Substitutions in an antibody Fv designed against ketohydroxyglutarate aldolase

Target, ketohydroxyglutarate aldolase from Actinomycetes (possibly a single domain): MTEPVTVTVDDDGLARLPEVVAALEAAGMRVERVLAAIGAVTGTAAPDAIGDLRAVAGVDGVEPASAPFRLPPPDSDVQ

Starting Fv: VH: QVQLQHSGGGLEQPGGSLRISCAASGFNFNEGAMSWVRQAPGKGLQWVSTIILRGGNTHYADSVRGRFTVSRDTSKNMVYLQMNSLRVEDTALYYCVKGEGEFEFWGQGTLVTVSS VL: DIQMTQSPATLSVSPGETVTLSCRASQSILGVLAWYRHKAGQAPMILVSGASTRASGAPARFSGSGYGTEFTLTITSLQSEDFAVYYCLQSLALPFTFGQGTKVEVK

Folding the sequences together gives this model.
Amino acid sequence: MTEPVTVTVDDDGLARLPEVVAALEAAGMRVERVLAAIGAVTGTAAPDAIGDLRAVAGVDGVEPASAPFRLPPPDSDVQ
Amino acid sequence: QVQLQHSGGGLEQPGGSLRISCAASGFNFNEGAMSWVRQAPGKGLQWVSTIILRGGNTHYADSVRGRFTVSRDTSKNMVYLQMNSLRVEDTALYYCVKGEGEFEFWGQGTLVTVSS
Amino acid sequence: DIQMTQSPATLSVSPGETVTLSCRASQSILGVLAWYRHKAGQAPMILVSGASTRASGAPARFSGSGYGTEFTLTITSLQSEDFAVYYCLQSLALPFTFGQGTKVEVK
């Protein structure tokens, strides 16, 4: 299963963005958009690849872009 | 929806200056980037400059660096291109563009003519 | 700078034909390529992003393919509005660069 992810890069990563993007793909990200002006890369990855994406040199952060999740209220009889 | 409205433009002499403007609406003006793309008569599209709306960092094509300045006014949702030391080669239709990497939304363009 | 080269420069075709346009990068741009249709008197319209993802609002007859240095745009069953100039754009690295364009004109 894959989920949407957003990767942000640090200053070193921005200077070498093509190499960072290639490394993200090698680590299992399907890159959909490269937002070079703001230092972001978006796409999809399996949840178990997230740690590998964070380890790529030049990556500042990796955020799964999950849909809002509304927890069911704790059952109505709980306080 | 994203809307980009141009203003400014016109005729100038070589060595002159001109400012063109783009009014933006339909998105959060503190996120993303805005770009200028131009097309000279009979030529293709050329990227000119980009401003990152958060923080105001800028990038320029070599052909305009040192002569053009892109800026924004976040209180007015405006992007500006100040063009100094104009050359005949700067004659083009200038597009204001919204997009963080690929240019998704385009204004209709404003014409800048530089001639003696 | 990454140079983008489009071919052919001009293509003369009849309505209803299927055509393929080419774009080549001077070095790998991975899949970071967009295609635009530019009709005279109008702003460019994005057709494809990410080399192969059809843009929202783009007609289904447009499809993109490619990775690395070689890319194509295919237009099935050309419509009257498709007689225009087409551009590819790499946005992997600054400066962002367009190809020089392919003009598709009526035969």

The site comprises a strand (V31 to L35), the loop after it (A36 to I38) and the helical residues L14, L17, P18, V21 and E25. Target residues carry no prefix, while H: and L: mark the antibody's heavy and light chains, each numbered sequentially. Every structure, and every gain, loss or lack of effect, is a computed estimate rather than a measurement.

In the starting model, H:A33 (CDR-H1) and H:I52 (CDR-H2) rest against A37. In CDR-H3, H:E100 lies against L35 and I38, and H:E104 forms a salt bridge with R33. In CDR-L1, L:L30 meets V21 and L:V32 meets V34, while in CDR-L3, L:L92 covers P18 and V34 and L:F96 covers A36. Each step is compared with the parent sequence, the best design up to that point.

Step 1, L:V32I + L:L92P, is predicted to be neutral. Isoleucine keeps the valine's contact with V34, whereas proline trades the leucine's packing for glancing contacts with L17, P18, V34 and A36. The contacts do not explain why this looser fit has no net cost. The parent sequence is retained.

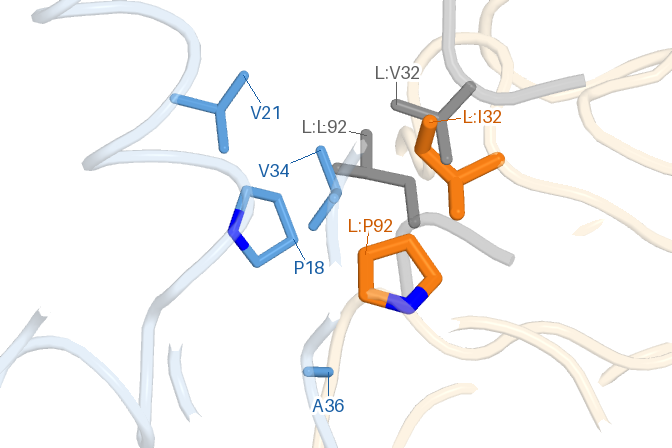
L:V32I and L:L92P near P18, V21, V34 and A36, with old side chains in gray, new ones in orange and target residues in blue. Only one of the repeated predictions is pictured each time, with dashes for its possible hydrogen bonds; the text goes by what most predictions agree on, which may be fewer bonds.

Step 2, H:I52F + H:E102D + L:V32F, is predicted to impair binding and is discarded. Phenylalanines replace the aliphatic residues at A37 and V34, and the acidic side chain that brushes R33 is shortened. The variant cannot be placed reliably on the target, so crowding by the rings is only a possible cause.

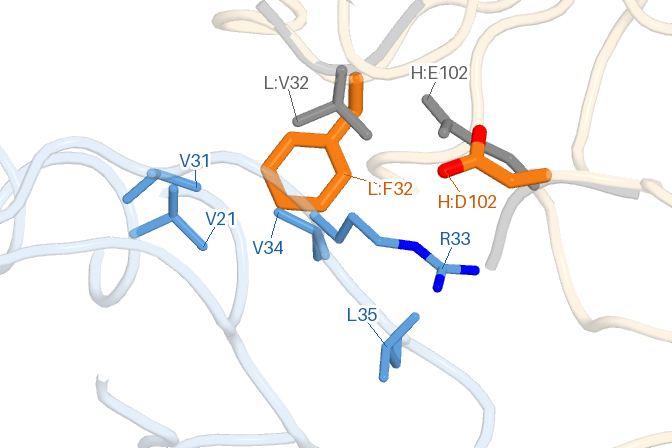
L:V32F and H:E102D, overlaid on the parent pose, with V21, V31, R33, V34 and L35.

Step 3, H:E100L, gives a poorer predicted binder and is not kept. Leucine might seem a natural partner for L35 and I38, the nonpolar neighbours of the glutamate, yet no dependable binding geometry emerges. Greater hydrophobicity alone appears insufficient here.

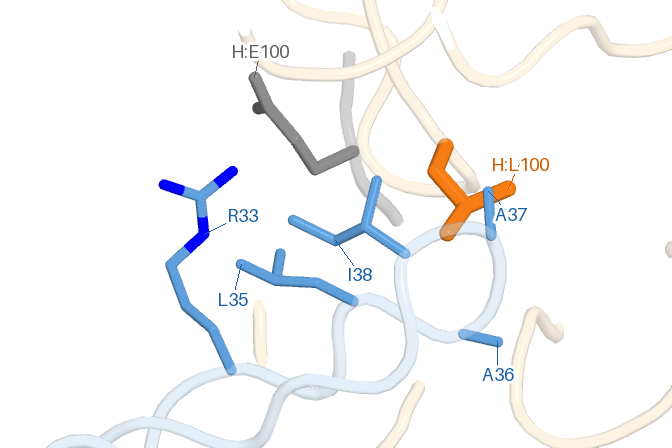
H:E100L, overlaid on the parent pose, with R33 and L35 to I38.

In step 4, H:G101W + L:V32F + L:L92Y, predicted affinity is lower, and the parent sequence stands. The glycine skims V34, L35 and A36, and both light-chain positions already contact V34. Three aromatic rings may overfill this space, although the variant's pose is too uncertain to show it.

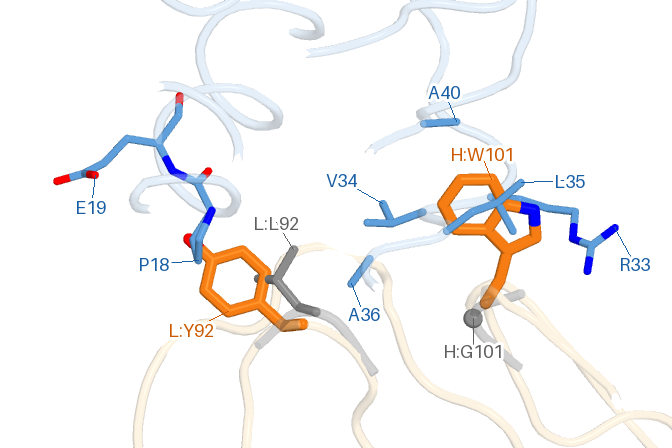
H:G101W and L:L92Y, overlaid on the parent pose, with P18, E19 and R33 to A36.

Step 5, H:N57S + L:L92F, is predicted to improve binding. Phenylalanine keeps the leucine's contacts with P18 and V34 and also reaches V21, which L:L30 largely releases as the pose shifts. In CDR-H2, H:S57 grazes D11, where the asparagine has no stable partner. A broad ring bridging the nonpolar faces of helix and strand is a plausible source of the gain, but neither substitution is tested alone. Both enter the parent sequence.

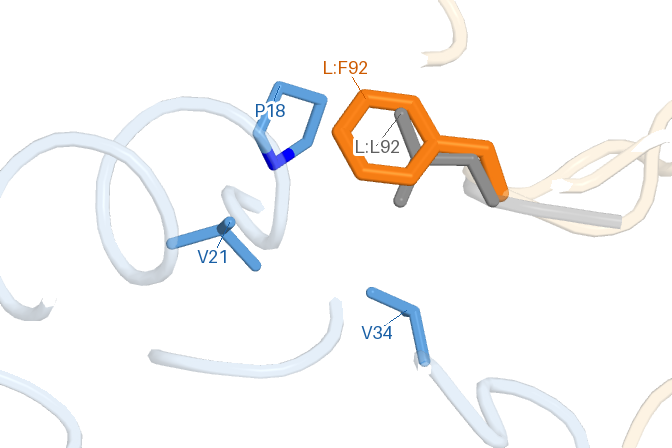
L:L92F with P18, V21 and V34, the earlier binder overlaid on the new pose.

Step 6, L:V32S, is predicted to be deleterious and is not adopted. The serine exchanges nonpolar contact with V34 for a hydrogen bond to its backbone. The Fv moves, gaining a salt bridge from H:E102 to R33 and a main-chain hydrogen bond between L:S91 and A36. However, H:E100 loses its main-chain bond to A37 and its contact with I38, and L:A93 leaves P18. In this background, the losses seem to outweigh the new polar interactions.

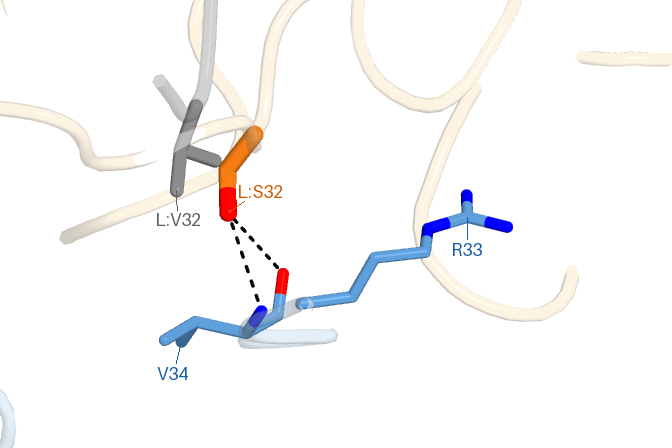
L:V32S beside R33 and V34.

With step 7, H:G55H + H:G101W, predicted affinity is lower. H:H55 makes marginal contact with D60 from a previously unengaged position, and the tryptophan lies against R33 and L35. The shifted pose lets H:E102 pair with R33, but separates H:A33 from A37 and H:E100 from A37 and I38. Bulk at H:101 may lever the heavy chain off the target loop. Neither substitution is kept.

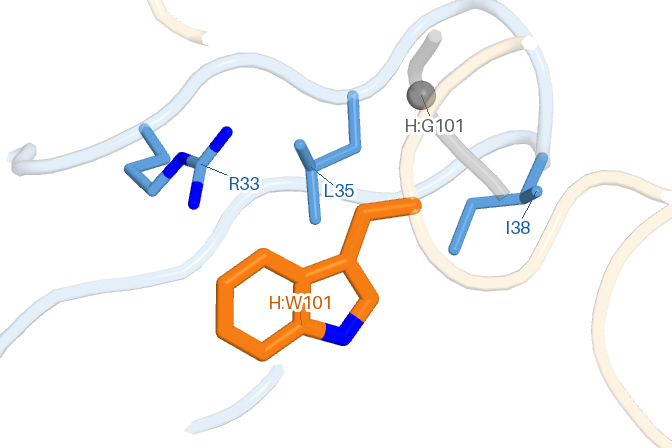
H:G101W with R33, L35 and I38, the earlier binder overlaid on the new pose.

Step 8, H:H59W + H:G101L + L:S91Q, yields a much poorer predicted binder and is discarded. In the parent sequence, H:H59 contacts L14, H:G101 skirts V34 and L35, and L:S91 lies just within reach of A36. All three residues grow, which suggests crowding, but there is no reliable model of the complex to confirm it.

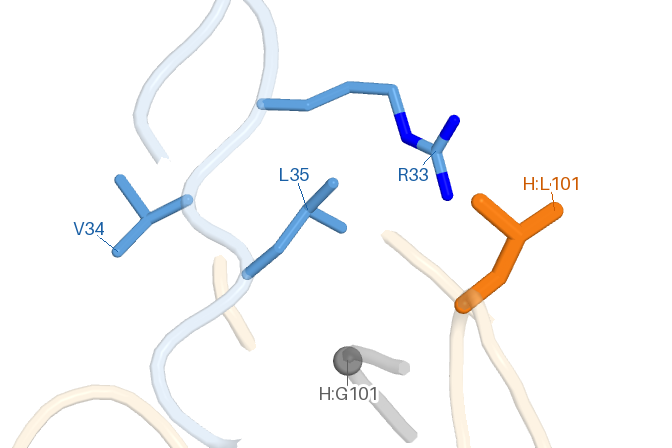
H:G101L, overlaid on the parent pose, with R33, V34 and L35.

Step 9, H:A33Y + H:R54Y, is predicted to impair binding severely, leaving the parent sequence in place. One tyrosine replaces the small alanine against A37, and the other an arginine with no lasting target contact. The resulting pose is uncertain, and this step cannot separate their effects.

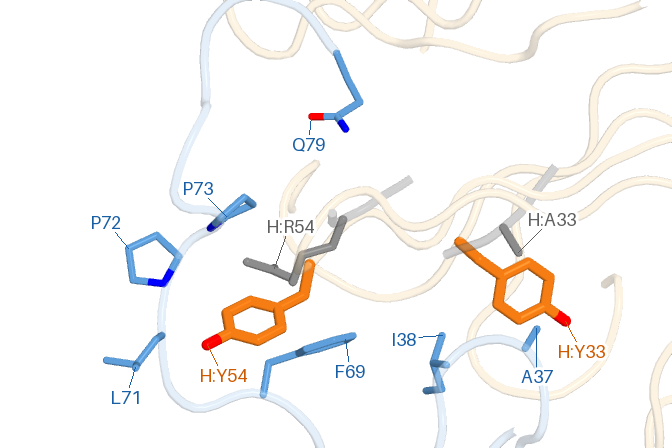
H:A33Y and H:R54Y with A37, I38, F69, L71, P72, P73 and Q79.

Step 10, H:I52A, is predicted to be beneficial and is carried forward. The isoleucine contacts both A37 and I38, whereas alanine keeps only I38. As the pose adjusts, H:T50 comes against A37 and H:H59 leaves L14. The smaller side chain probably lets the target loop settle more comfortably against the heavy chain, illustrating how trimming a contact residue can make room for a neighbour.

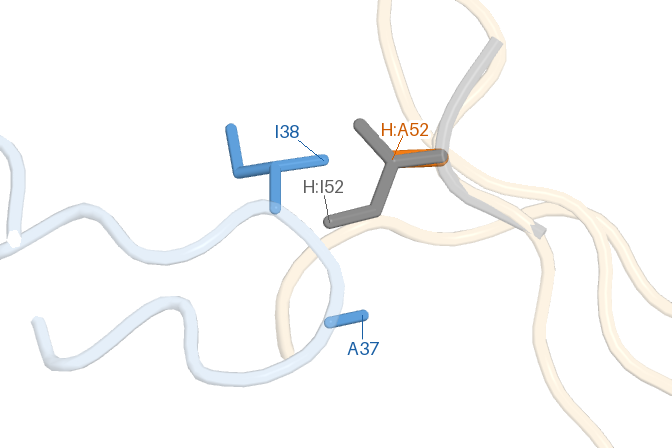
H:I52A with A37 and I38, the earlier binder overlaid on the new pose.

In step 11, L:L30V, predicted affinity is lower, and the substitution is set aside. The leucine's faint contact with V21 gives way to a faint one between valine and E25. So small a difference does not explain the result.

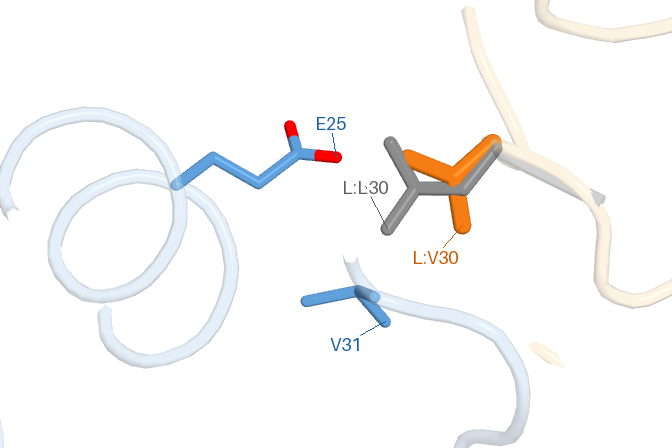
L:L30V with E25 and V31, the earlier binder overlaid on the new pose.

Step 12, H:A33Y + L:L30V, is predicted to be strongly deleterious and is discarded. The tyrosine stays against A37 and hydrogen-bonds to the backbone of A36 and A37, while L:V30 meets V31. In the altered pose, the main chains of L:G31 and L:G66 bond to V31 and R30, respectively. However, L:V32 slides from V34 to R33, H:T50 loses A37 and H:E100 loses I38. The added hydrogen bonds apparently fail to compensate for this displaced packing.

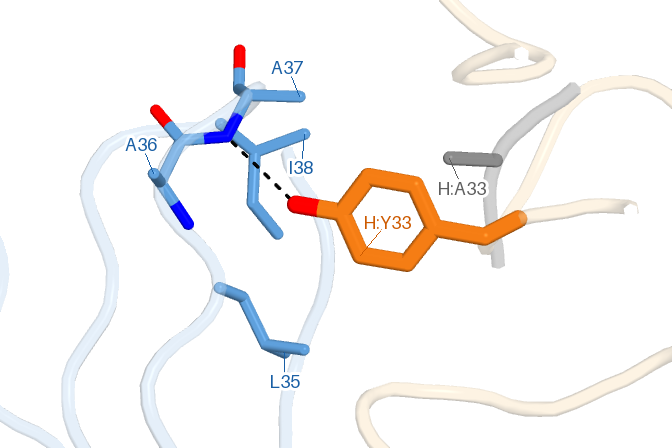
H:A33Y beside L35, A36, A37 and I38.

Step 13, H:A33Y + L:L30V + L:F96L, gives a far poorer predicted binder and is not kept. Besides enlarging H:33 and shortening L:30, it removes the ring that covers A36 and A37. The new contacts cannot be assigned because the Fv has no well-defined placement.

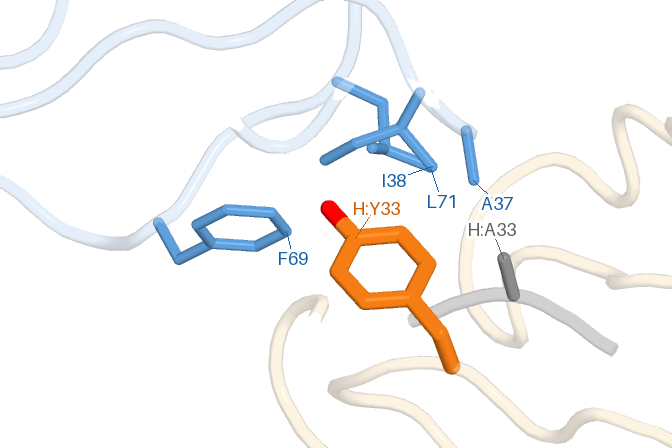
H:A33Y with A37, I38, F69 and L71.

Step 14, H:A33Y alone, is predicted to impair binding, so the parent sequence stands. Tyrosine reaches I38 as well as A37, but the pose changes and H:E100 loses its hold on I38. The large ring seems to disturb the seating of the target loop, consistent with the lower predicted affinity of every variant carrying it.

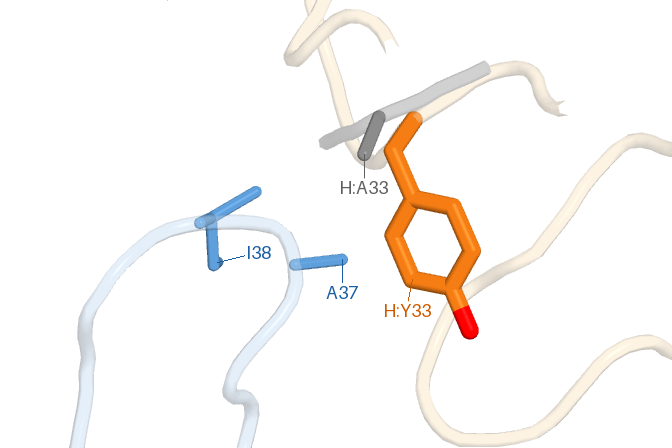
H:A33Y beside A37 and I38.

In step 15, L:L30V + L:V32S + L:F96L, predicted affinity is higher. L:V30 now rests on V31, and L:S32 hydrogen-bonds to the V34 backbone while preserving close contact with that residue. L:L96 only brushes A37, giving up the ring's packing. The pose shifts, so that L:G31 forms a main-chain bond with E32, framework residue L:Y67 bonds to the V31 backbone and H:E102 meets L35. Contacts of H:A33 with A37, L:A93 with P18 and L:L94 with L14 are lost. L:L30V and L:V32S are each predicted to be deleterious singly, the latter before H:I52A is present, so their effects appear to depend on context. Together, the smaller side chains may let CDR-L1 align with the strand, though no one substitution can be credited. All three are retained.

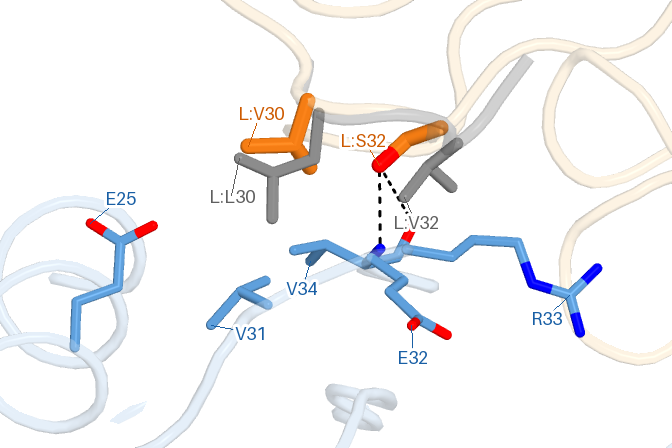
L:L30V and L:V32S with E25 and V31 to V34, the earlier binder overlaid on the new pose.

The best design carries H:I52A + H:N57S + L:L30V + L:V32S + L:L92F + L:F96L and is a far better predicted binder than the starting Fv.

Final Fv: VH: QVQLQHSGGGLEQPGGSLRISCAASGFNFNEGAMSWVRQAPGKGLQWVSTIALRGGSTHYADSVRGRFTVSRDTSKNMVYLQMNSLRVEDTALYYCVKGEGEFEFWGQGTLVTVSS VL: DIQMTQSPATLSVSPGETVTLSCRASQSIVGSLAWYRHKAGQAPMILVSGASTRASGAPARFSGSGYGTEFTLTITSLQSEDFAVYYCLQSFALPLTFGQGTKVEVK

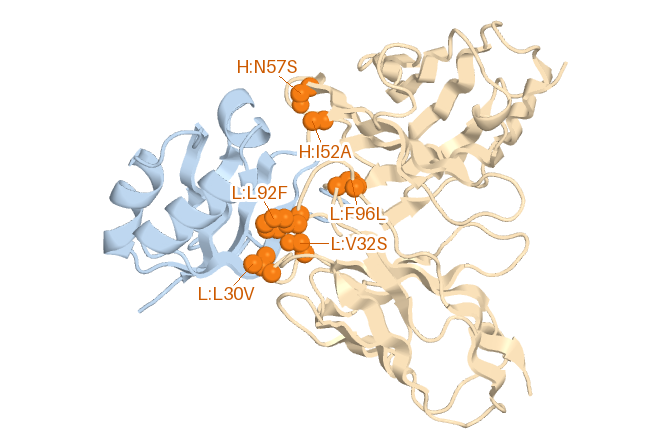
The final complex, with the target in pale blue, the Fv in pale orange and side chains that differ from the start as orange spheres.

The predictions favor a binder that hydrogen-bonds to the target backbone from V31 to A36 and covers the nonpolar side chains around it. L:G31, L:Y67 and the small polar residues L:S32 and L:S91 supply the bonds. Hydrophobic cover comes from a compact L:V30 on V31, an aromatic L:F92 across P18 and V34, and L:L94 on A36. On the heavy chain, a small residue at H:52 is favored, with H:T50 meeting A37. Glutamates suit H:100, against I38, and H:102, which contacts L35 and pairs with R33.

The predictions disfavor tyrosine at H:33, leucine at H:100 and the tested combinations that place bulky residues at H:101 or phenylalanine at L:32. Poses that pull H:E100 away from I38 also fare poorly, even when they add contacts elsewhere. Valine at L:30 and serine at L:32 are favored as a set with leucine at L:96, rather than as isolated substitutions.